A minibinder against an archaeal Lrp/AsnC family regulator

A phenylalanine, the only aromatic residue at this binding site, sits on a strand whose backbone is available for pairing. Beside that strand lies a helix bearing leucines, a glycine and arginines. The surface belongs to an Lrp/AsnC family transcriptional regulator from a Nitrososphaerota archaeon, and the binder is a miniprotein of 83 residues. All structures and binding effects described here come from computation, and none is an experimental measurement.

Target sequence: MFTRSGERPGRRAGERAGEEQLIRQLPLRLRLLSACVLIRSERGKFETVTERLMQLPQVKKAFAVLGRFDIVADVEARDSLELGRTILKINRLAGVVFTETLPQVEGG

Starting binder sequence: DEKKKLSRMVLRKKGKDGKRIRYTLDLYEYEEDGETYREYELIERDEDDGDEEVVAEAPALADSEAAEEKAEEAIALAMSLAQ

The predicted pose of the binder on its target:
């Protein structure tokens, strides 16, 4: 009995090396973009906004600051498109008046 | 009605001749005839001599889904320019 296309499990024995490289590549493919998002909130809404920020998967930390802004959020995203969507989600949270984003770019 | 600035992204880059360049992407919103419009403006500034110019902008879009997509594209463009 021969495996005709027995999905050739052994056909790619050297492909375990390829699969191993893909596995190692997966952590490298997850190089995340980081950004600092400075948030101005409506008066009295700081705690509500902070709670909602922490519900977003891309927001890793959020904490109060003094100055022009009320909250700083540390954001991580897989790519520029996800970063953009995350920033726009933050801007649409109830209580958020304005955001300023400082992405960390390679080479800077 | 006056435009309201909703969001700003600031990026800095050192050009290959050593010039310091700042990109600022501003997202604006305003209302007209009961509809909400959004637009963006991407400004490049040479931080050494203060020259600046608008290098990208989009017309106002009333469709909120299309406007969000354009804003996402503008953010990605700004990130690409700063690399």
């Amino acid at each position: 009995m021969f495996t005709r296309s027995g999905e050739r499990p052994g056909r790619r024995a050297g492909e375990r090396a390829g699969e191993e490289q893909l596995i190692r590549q997966l952590p490298l493919r997850l190089r995340l973009l980081s950004a600092c998002v400075l948030i101005r909130s409506e008066r009295g809404k700081f705690e509500t906004v902070t709670e909602r920020l922490m519900q977003l998967p891309q927001v890793k930390k959020a904490f109060a600051v003094l100055g022009r802004f009320d909250i700083v959020a540390d954001v991580e995203a897989r790519d520029s498109l996800e970063l953009g969507r995350t920033i726009l989600k933050i801007n649409r949270l109830a209580g958020v008046v304005f955001t300023e984003t400082l992405p960390q770019v390679e080479g800077g | 009605d006056e435009k309201k600035k909703l969001s700003r992204m600031v990026l800095r880059k050192k050009g290959k001749d050593g010039k310091r360049i700042r990109y600022t992407l501003d997202l604006y919103e305003y209302e007209e005839d009961g509809e909400t419009y959004r637009e963006y403006e991407l400004i490049e500034r040479d931080e050494d001599d203060g020259d600046e110019e608008v290098v990208a902008e989009a017309p106002a879009l009333a469709d909120s889904e299309a406007a969000e997509e354009k804003a996402e594209e503008a953010i990605a463009l700004a990130m690409s320019l700063a690399q």

In the starting model, the binder's first strand, from K5 to L11, runs along the target's strand from the phenylalanine, F98, to P103. Binder L6, R8 and V10 form backbone hydrogen bonds with target T99 and T101, while binder S7 hydrogen bonds to target N91 and T99. The binder's helix covers the target's helix, with binder A71 against L88, E72 against L81 and R85, I75 over G84, and M79 among S80, L83, P103 and V105. Binder E68 forms a salt bridge with target R92. Each trial changes the current lead, at first the starting design, and is judged against it.

In the first trial, M9Y is predicted to weaken binding greatly. The methionine, on the binder's pairing strand, rests against target T101 and P103. Tyrosine keeps T101 and reaches target I87 but loses P103. A flexible methionine can bend to fit between strand and helix, and the broad, rigid ring probably cannot follow the same path. Methionine stays.

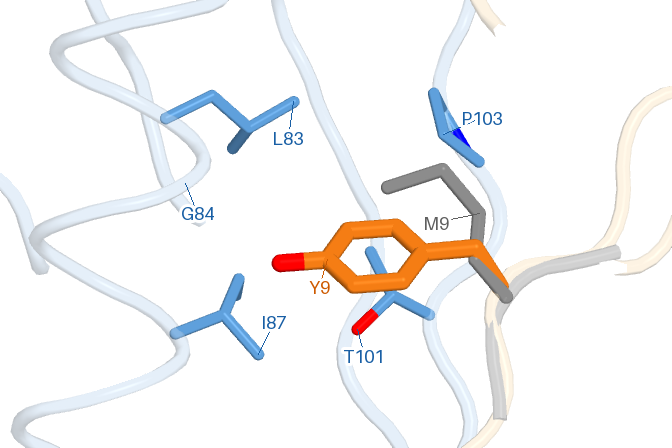
M9Y with target I87, T101 and P103, the old binder laid onto the new pose, showing the old side chain in gray, the new one in orange and target residues in blue. These views use one predicted model apiece and draw its polar contacts as dashes; the text goes by what most predictions agree on, which may be fewer bonds.

M79L, on the binder's helix, leaves predicted binding about the same. Methionine touches target S80, L83, P103 and V105, whereas the shorter leucine reaches only S80 and P103. Both side chains are nonpolar, which may be enough for this largely hydrophobic patch. The change is not kept.

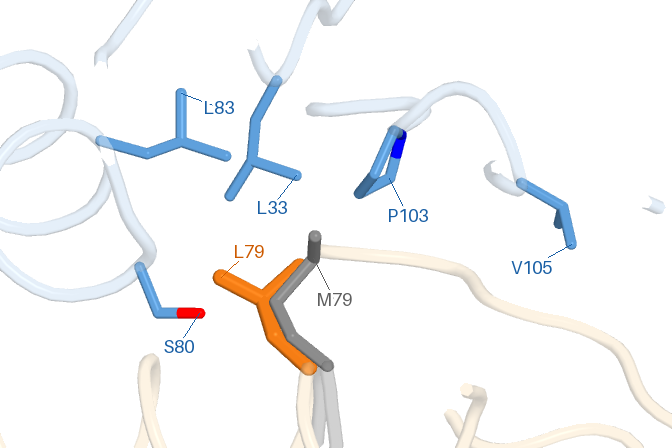
M79L with target S80, L83, P103 and V105.

A76I is predicted to improve binding. Alanine at this position of the binder's helix only grazes target S80, while isoleucine sits against both S80 and L81. The larger branched side chain probably fills a gap between the helices and shields part of the target's leucine from water. This variant becomes the current lead.

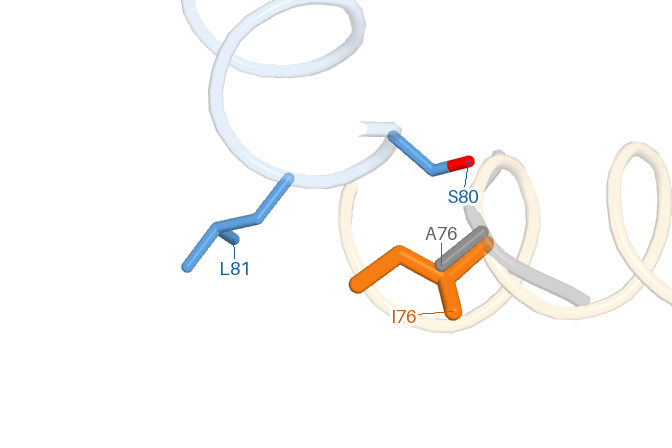
A76I with target S80 and L81.

M79L, now tried with I76 present, again makes little difference in silico. This time the leucine holds target L83 as well as S80 and P103, giving up only V105. The agreement between the two backgrounds suggests that methionine's full reach is not essential. The lead keeps M79.

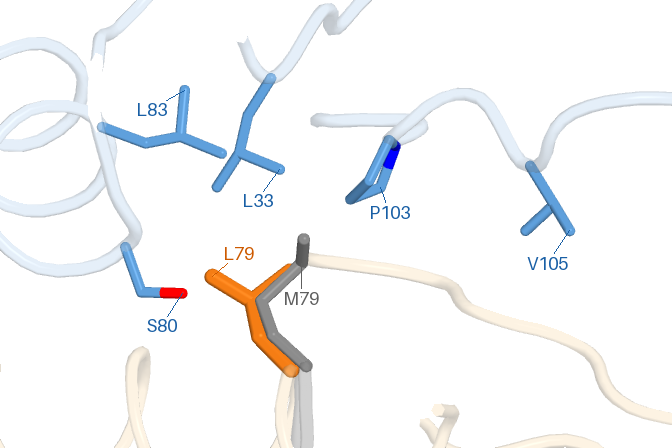
M79L in the I76 background, with target S80, L83, P103 and V105.

P59A is predicted to impair binding severely. The proline lies in the binder's fourth strand and has no lasting contact with the target, yet the alanine variant cannot be placed on the target with confidence. Removing proline frees the backbone and could affect the fold, but the contacts offer no explanation. The change is set aside.

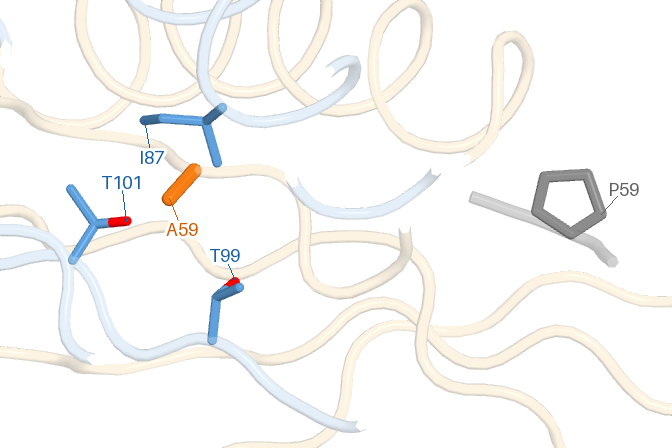
P59A, with the variant laid onto the earlier design's pose near target I87, T99 and T101.

With D49T, predicted binding is essentially unchanged. Neither aspartate nor threonine in this binder loop engages the target, so the lost charge has no partner to miss. Elsewhere, a contact that the lead makes between binder E68 and target L88 disappears, at no evident cost. D49 remains.

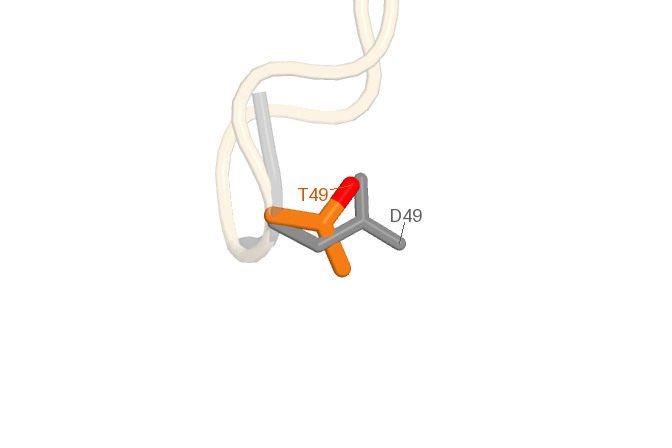
D49T, with no target residue close enough to be drawn.

A82G underperforms the current lead in silico. Alanine, near the end of the binder's helix, only brushes target V105, and glycine does the same. The contact of binder E68 with target L88 lapses again, but that was harmless with D49T. A likelier reason is that glycine favors a helix much less than alanine does and may loosen the turn that carries binder M79. Alanine is retained.

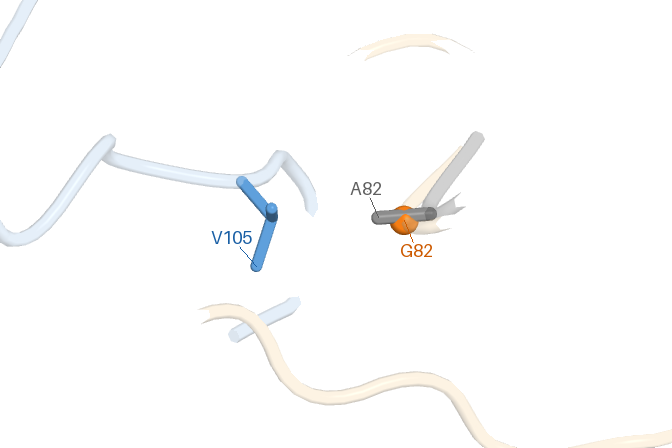
A82G with target V105.

The I75R variant is predicted to bind far more weakly. Binder I75 lies over target G84, where the absence of a side chain lets the helices approach closely. With arginine, the model finds no reliable arrangement of the complex, so there are no new contacts to read. A long, charged side chain is plausibly hard to bury here, especially next to the target's positive R85. The lead keeps isoleucine.

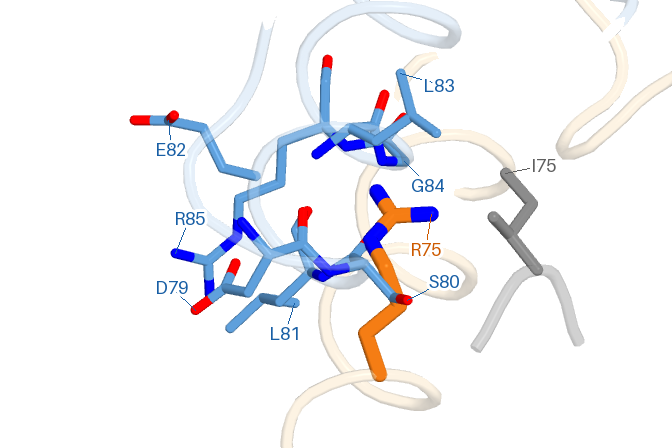
I75R, with the variant laid onto the earlier design's pose near target S80, L81, L83, G84 and R85.

V10A has no clear effect on predicted binding. Valine on the binder's pairing strand leans against target E100 and L102 and bonds through its backbone to T101. Alanine loses the side-chain contacts but preserves the backbone pairing, and binder S7 gains a hydrogen bond to the backbone of target T99. The main chain thus appears to matter more than the side chain at this position. The change is not adopted.

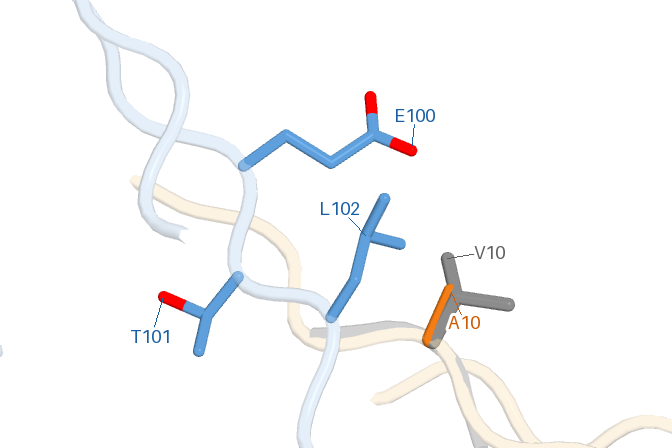
V10A with target E100, T101 and L102.

K5Y performs about as well as the current lead in silico. The binder's lysine lies against target F98, and tyrosine takes over that contact, while binder E68 slips off target L88. Pairing two aromatic rings might seem attractive, but the hydrocarbon stretch of lysine apparently covers the phenylalanine adequately. K5 stays.

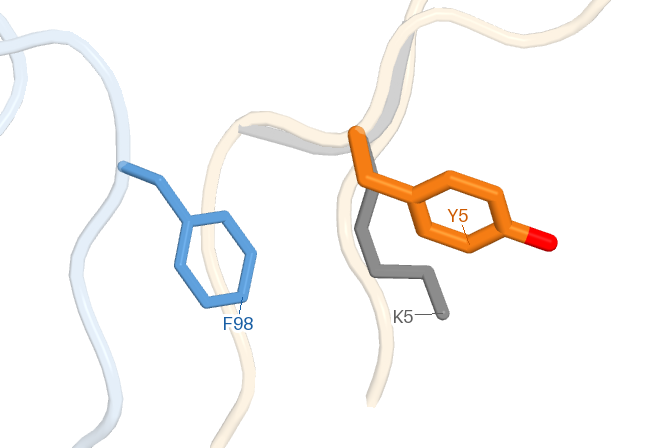
K5Y with target F98.

M79D is predicted to weaken binding sharply. Aspartate keeps touching target S80 and forms a hydrogen bond to it, but abandons L83, P103 and V105. Since leucine is tolerated here, the likely trouble is a short, charged group facing a nonpolar patch, a cost that the new hydrogen bond does not repay. The change is discarded.

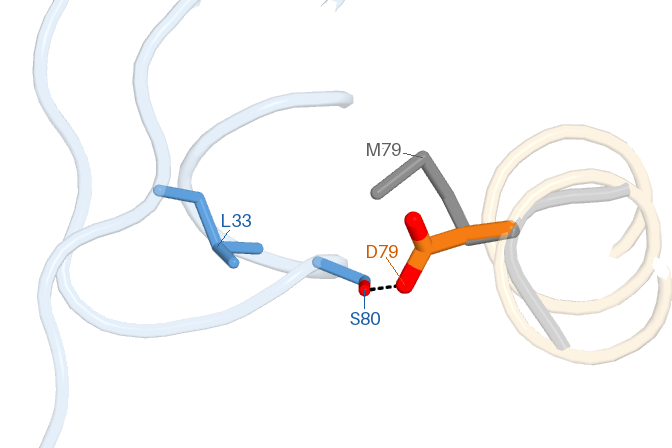
M79D with target L33 and S80, the old binder laid onto the new pose.

L11F is predicted to impair binding. In the current lead, this leucine on the binder's pairing strand meets target P103 and V105. Phenylalanine retains only P103, and the contact of binder E68 with target L88 is again absent. The flat ring seems to fit this corner less well than a branched aliphatic side chain, despite being larger. Leucine is kept.

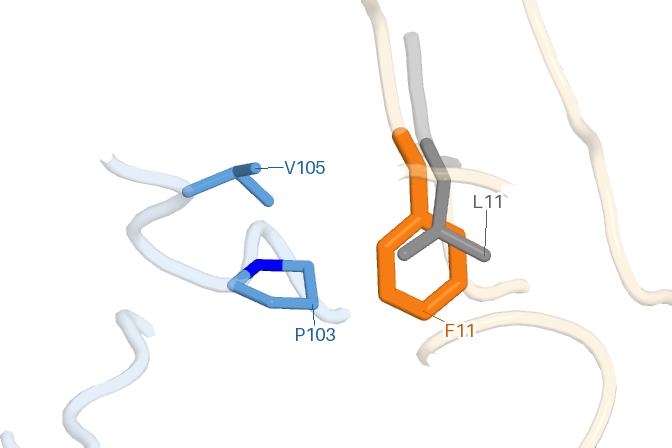
L11F with target P103 and V105.

K5L neither strengthens nor weakens predicted binding appreciably. Leucine rests on target F98 as lysine does, and binder E68 once more loses target L88. With charged, aromatic and aliphatic residues all faring alike, binder position 5 appears undemanding. The lead is unchanged.

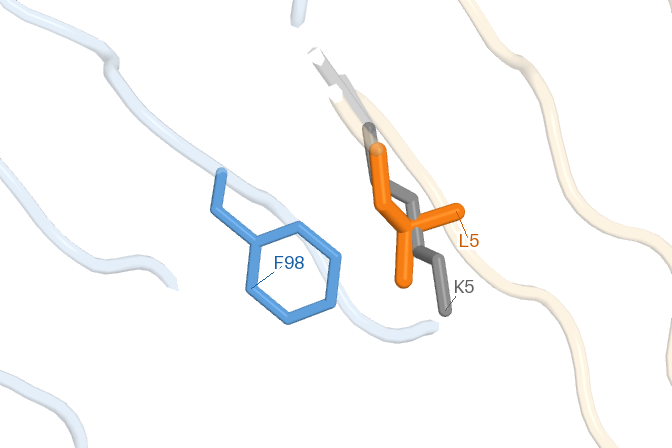
K5L with target F98.

A56S outperforms the current lead in silico. The position is in the binder's fourth strand, and neither alanine nor serine makes a sustained contact with the target. The added hydroxyl might influence the binder's own structure, but the interface contacts do not account for the gain. The change is carried forward, so the lead now holds A76I+A56S.

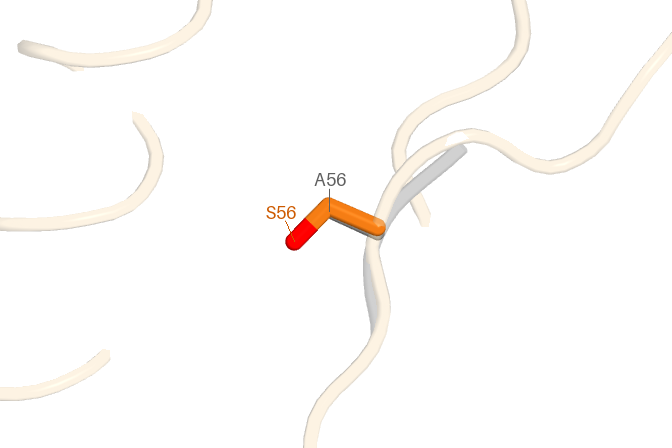
A56S, with no target residue close enough to be drawn.

I76W is predicted to weaken binding. Where the binder's isoleucine fits against target S80 and L81, tryptophan leaves L81 and only skims S80. The bulky ring system probably cannot settle into the space between the helices, so extra hydrophobic surface is of little use. Isoleucine remains.

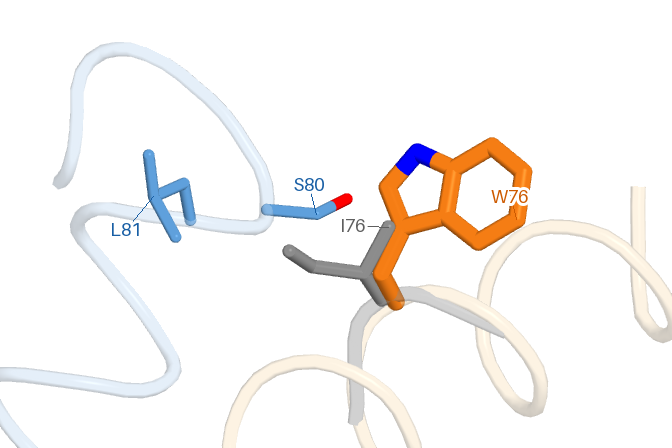
I76W with target S80 and L81.

The reversion I76A is predicted to bind more weakly than the current lead. Alanine loses target L81 and is left with a glancing touch on S80, mirroring the earlier gain from A76I. Together with the tryptophan result, this suggests that binder position 76 needs a side chain long enough to reach L81 yet compact enough to fit. I76 is retained.

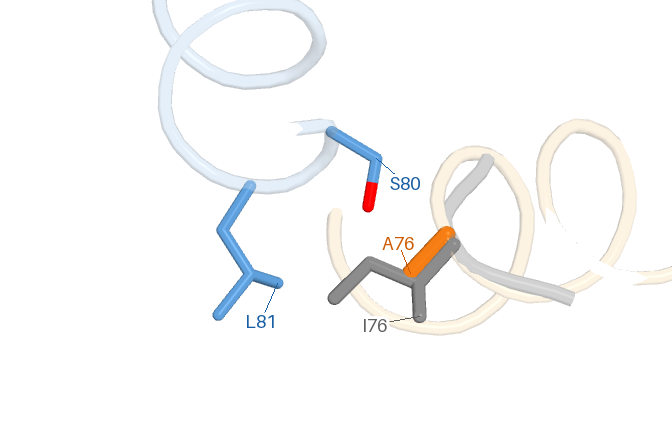
I76A with target S80 and L81, the old binder laid onto the new pose.

R8Y underperforms by a wide margin in silico. Binder R8 stretches across target F98 and E100, and its backbone pairs with T99 and T101. Tyrosine keeps E100 and T101 but loses F98 and T99, and the binder shifts on the target. Binder L6 loses its backbone bond to T99, binder S7 loses its bonds to N91 and T99, and binder R38 ends up near the like charge of target R92. Arginine's long, flexible chain, positive beside the acidic E100, probably helps seat the strand in a way the ring cannot. Arginine stays.

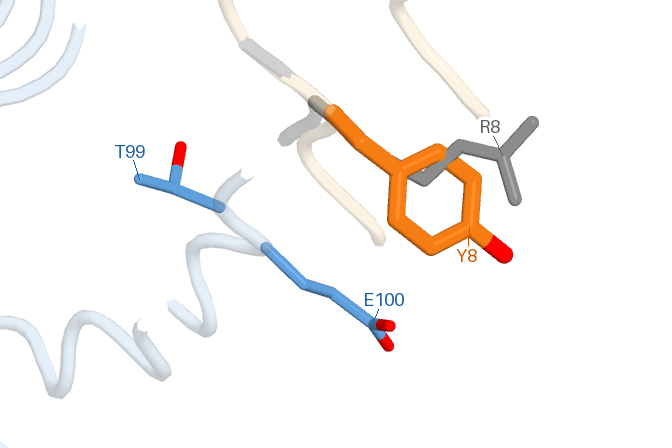
R8Y with target T99 and E100, the old binder laid onto the new pose.

S7P is predicted to impair binding drastically. The binder's serine hydrogen bonds to target N91 and T99, whereas proline makes only slight contact with N91, V96 and V97. The binder moves, so that its K5 and R8 leave target F98 and its L6 no longer pairs with T99. New contacts, from the backbone of binder R8 to target N91 and from binder M9 to target I87 and L88, do not compensate. Proline lacks both the hydroxyl and a backbone amide hydrogen, and its ring probably distorts the strand. The change is dropped.

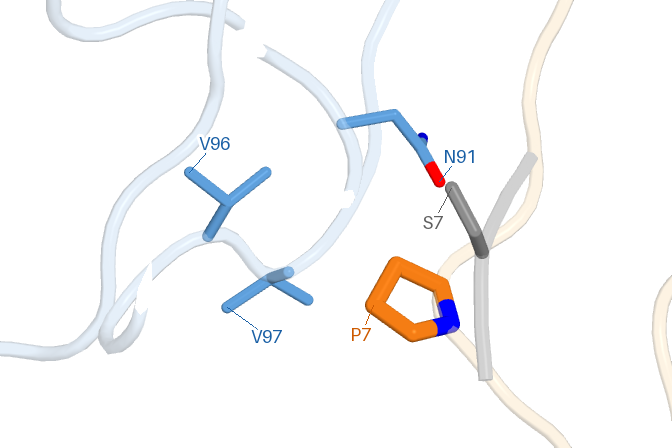
S7P with target N91, V96 and V97, the old binder laid onto the new pose.

P59A, tried on the lead that carries S56, is predicted to strengthen binding. Neither proline nor alanine at this binder position holds a contact with the target, so the interface does not explain the result. The same change fared very badly before, and the two backgrounds differ only by A56S, on the same strand. The positions may influence each other through the fold, or the prediction may simply be unsteady here. The variant becomes the current lead.

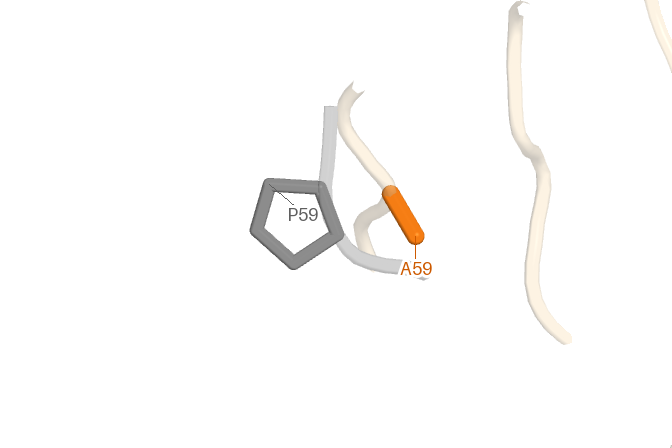
P59A in the S56 background, with no target residue close enough to be drawn.

The best design overall is therefore A76I+A56S+P59A. It is predicted to bind much more tightly than the starting design, and its interface is modelled with confidence. The strand pairing persists, binder I76 meets target S80 and L81, and binder E68 and E72 form salt bridges with target R92 and R85, respectively.

Final binder sequence: DEKKKLSRMVLRKKGKDGKRIRYTLDLYEYEEDGETYREYELIERDEDDGDEEVVSEAAALADSEAAEEKAEEAIILAMSLAQ

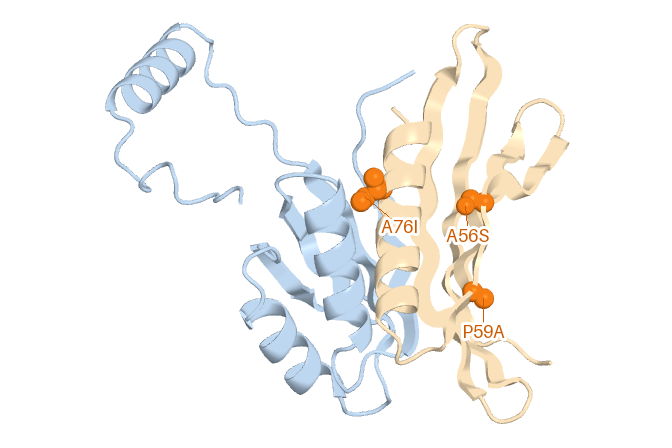
The whole final complex, with the target in pale blue, the binder in pale orange and the side chains that differ from the start as orange spheres.

For this target, the predictions favor a binder strand paired with target T99 and T101. On that strand they favor serine at position 7 to bond with target N91 and T99, arginine at 8 across F98 and E100, flexible methionine at 9 against T101 and P103, and leucine at 11 beside P103. Proline at 7 and the aromatic rings tried at 8, 9 and 11 are disfavored, while positions 5 and 10 allow some latitude.

On the binder's helix, the predictions favor medium-sized nonpolar side chains: isoleucine at 75 over target G84, isoleucine at 76 against S80 and L81, and methionine or leucine at 79 facing L83 and P103. They count against arginine at 75, aspartate at 79, a very small or very bulky residue at 76, and glycine at 82. The glutamates at 68 and 72 complement the target's arginines, although no trial tests them. Away from the interface, the predictions favor S56 and then A59 alongside it, a preference that is unexplained and may not transfer to another scaffold.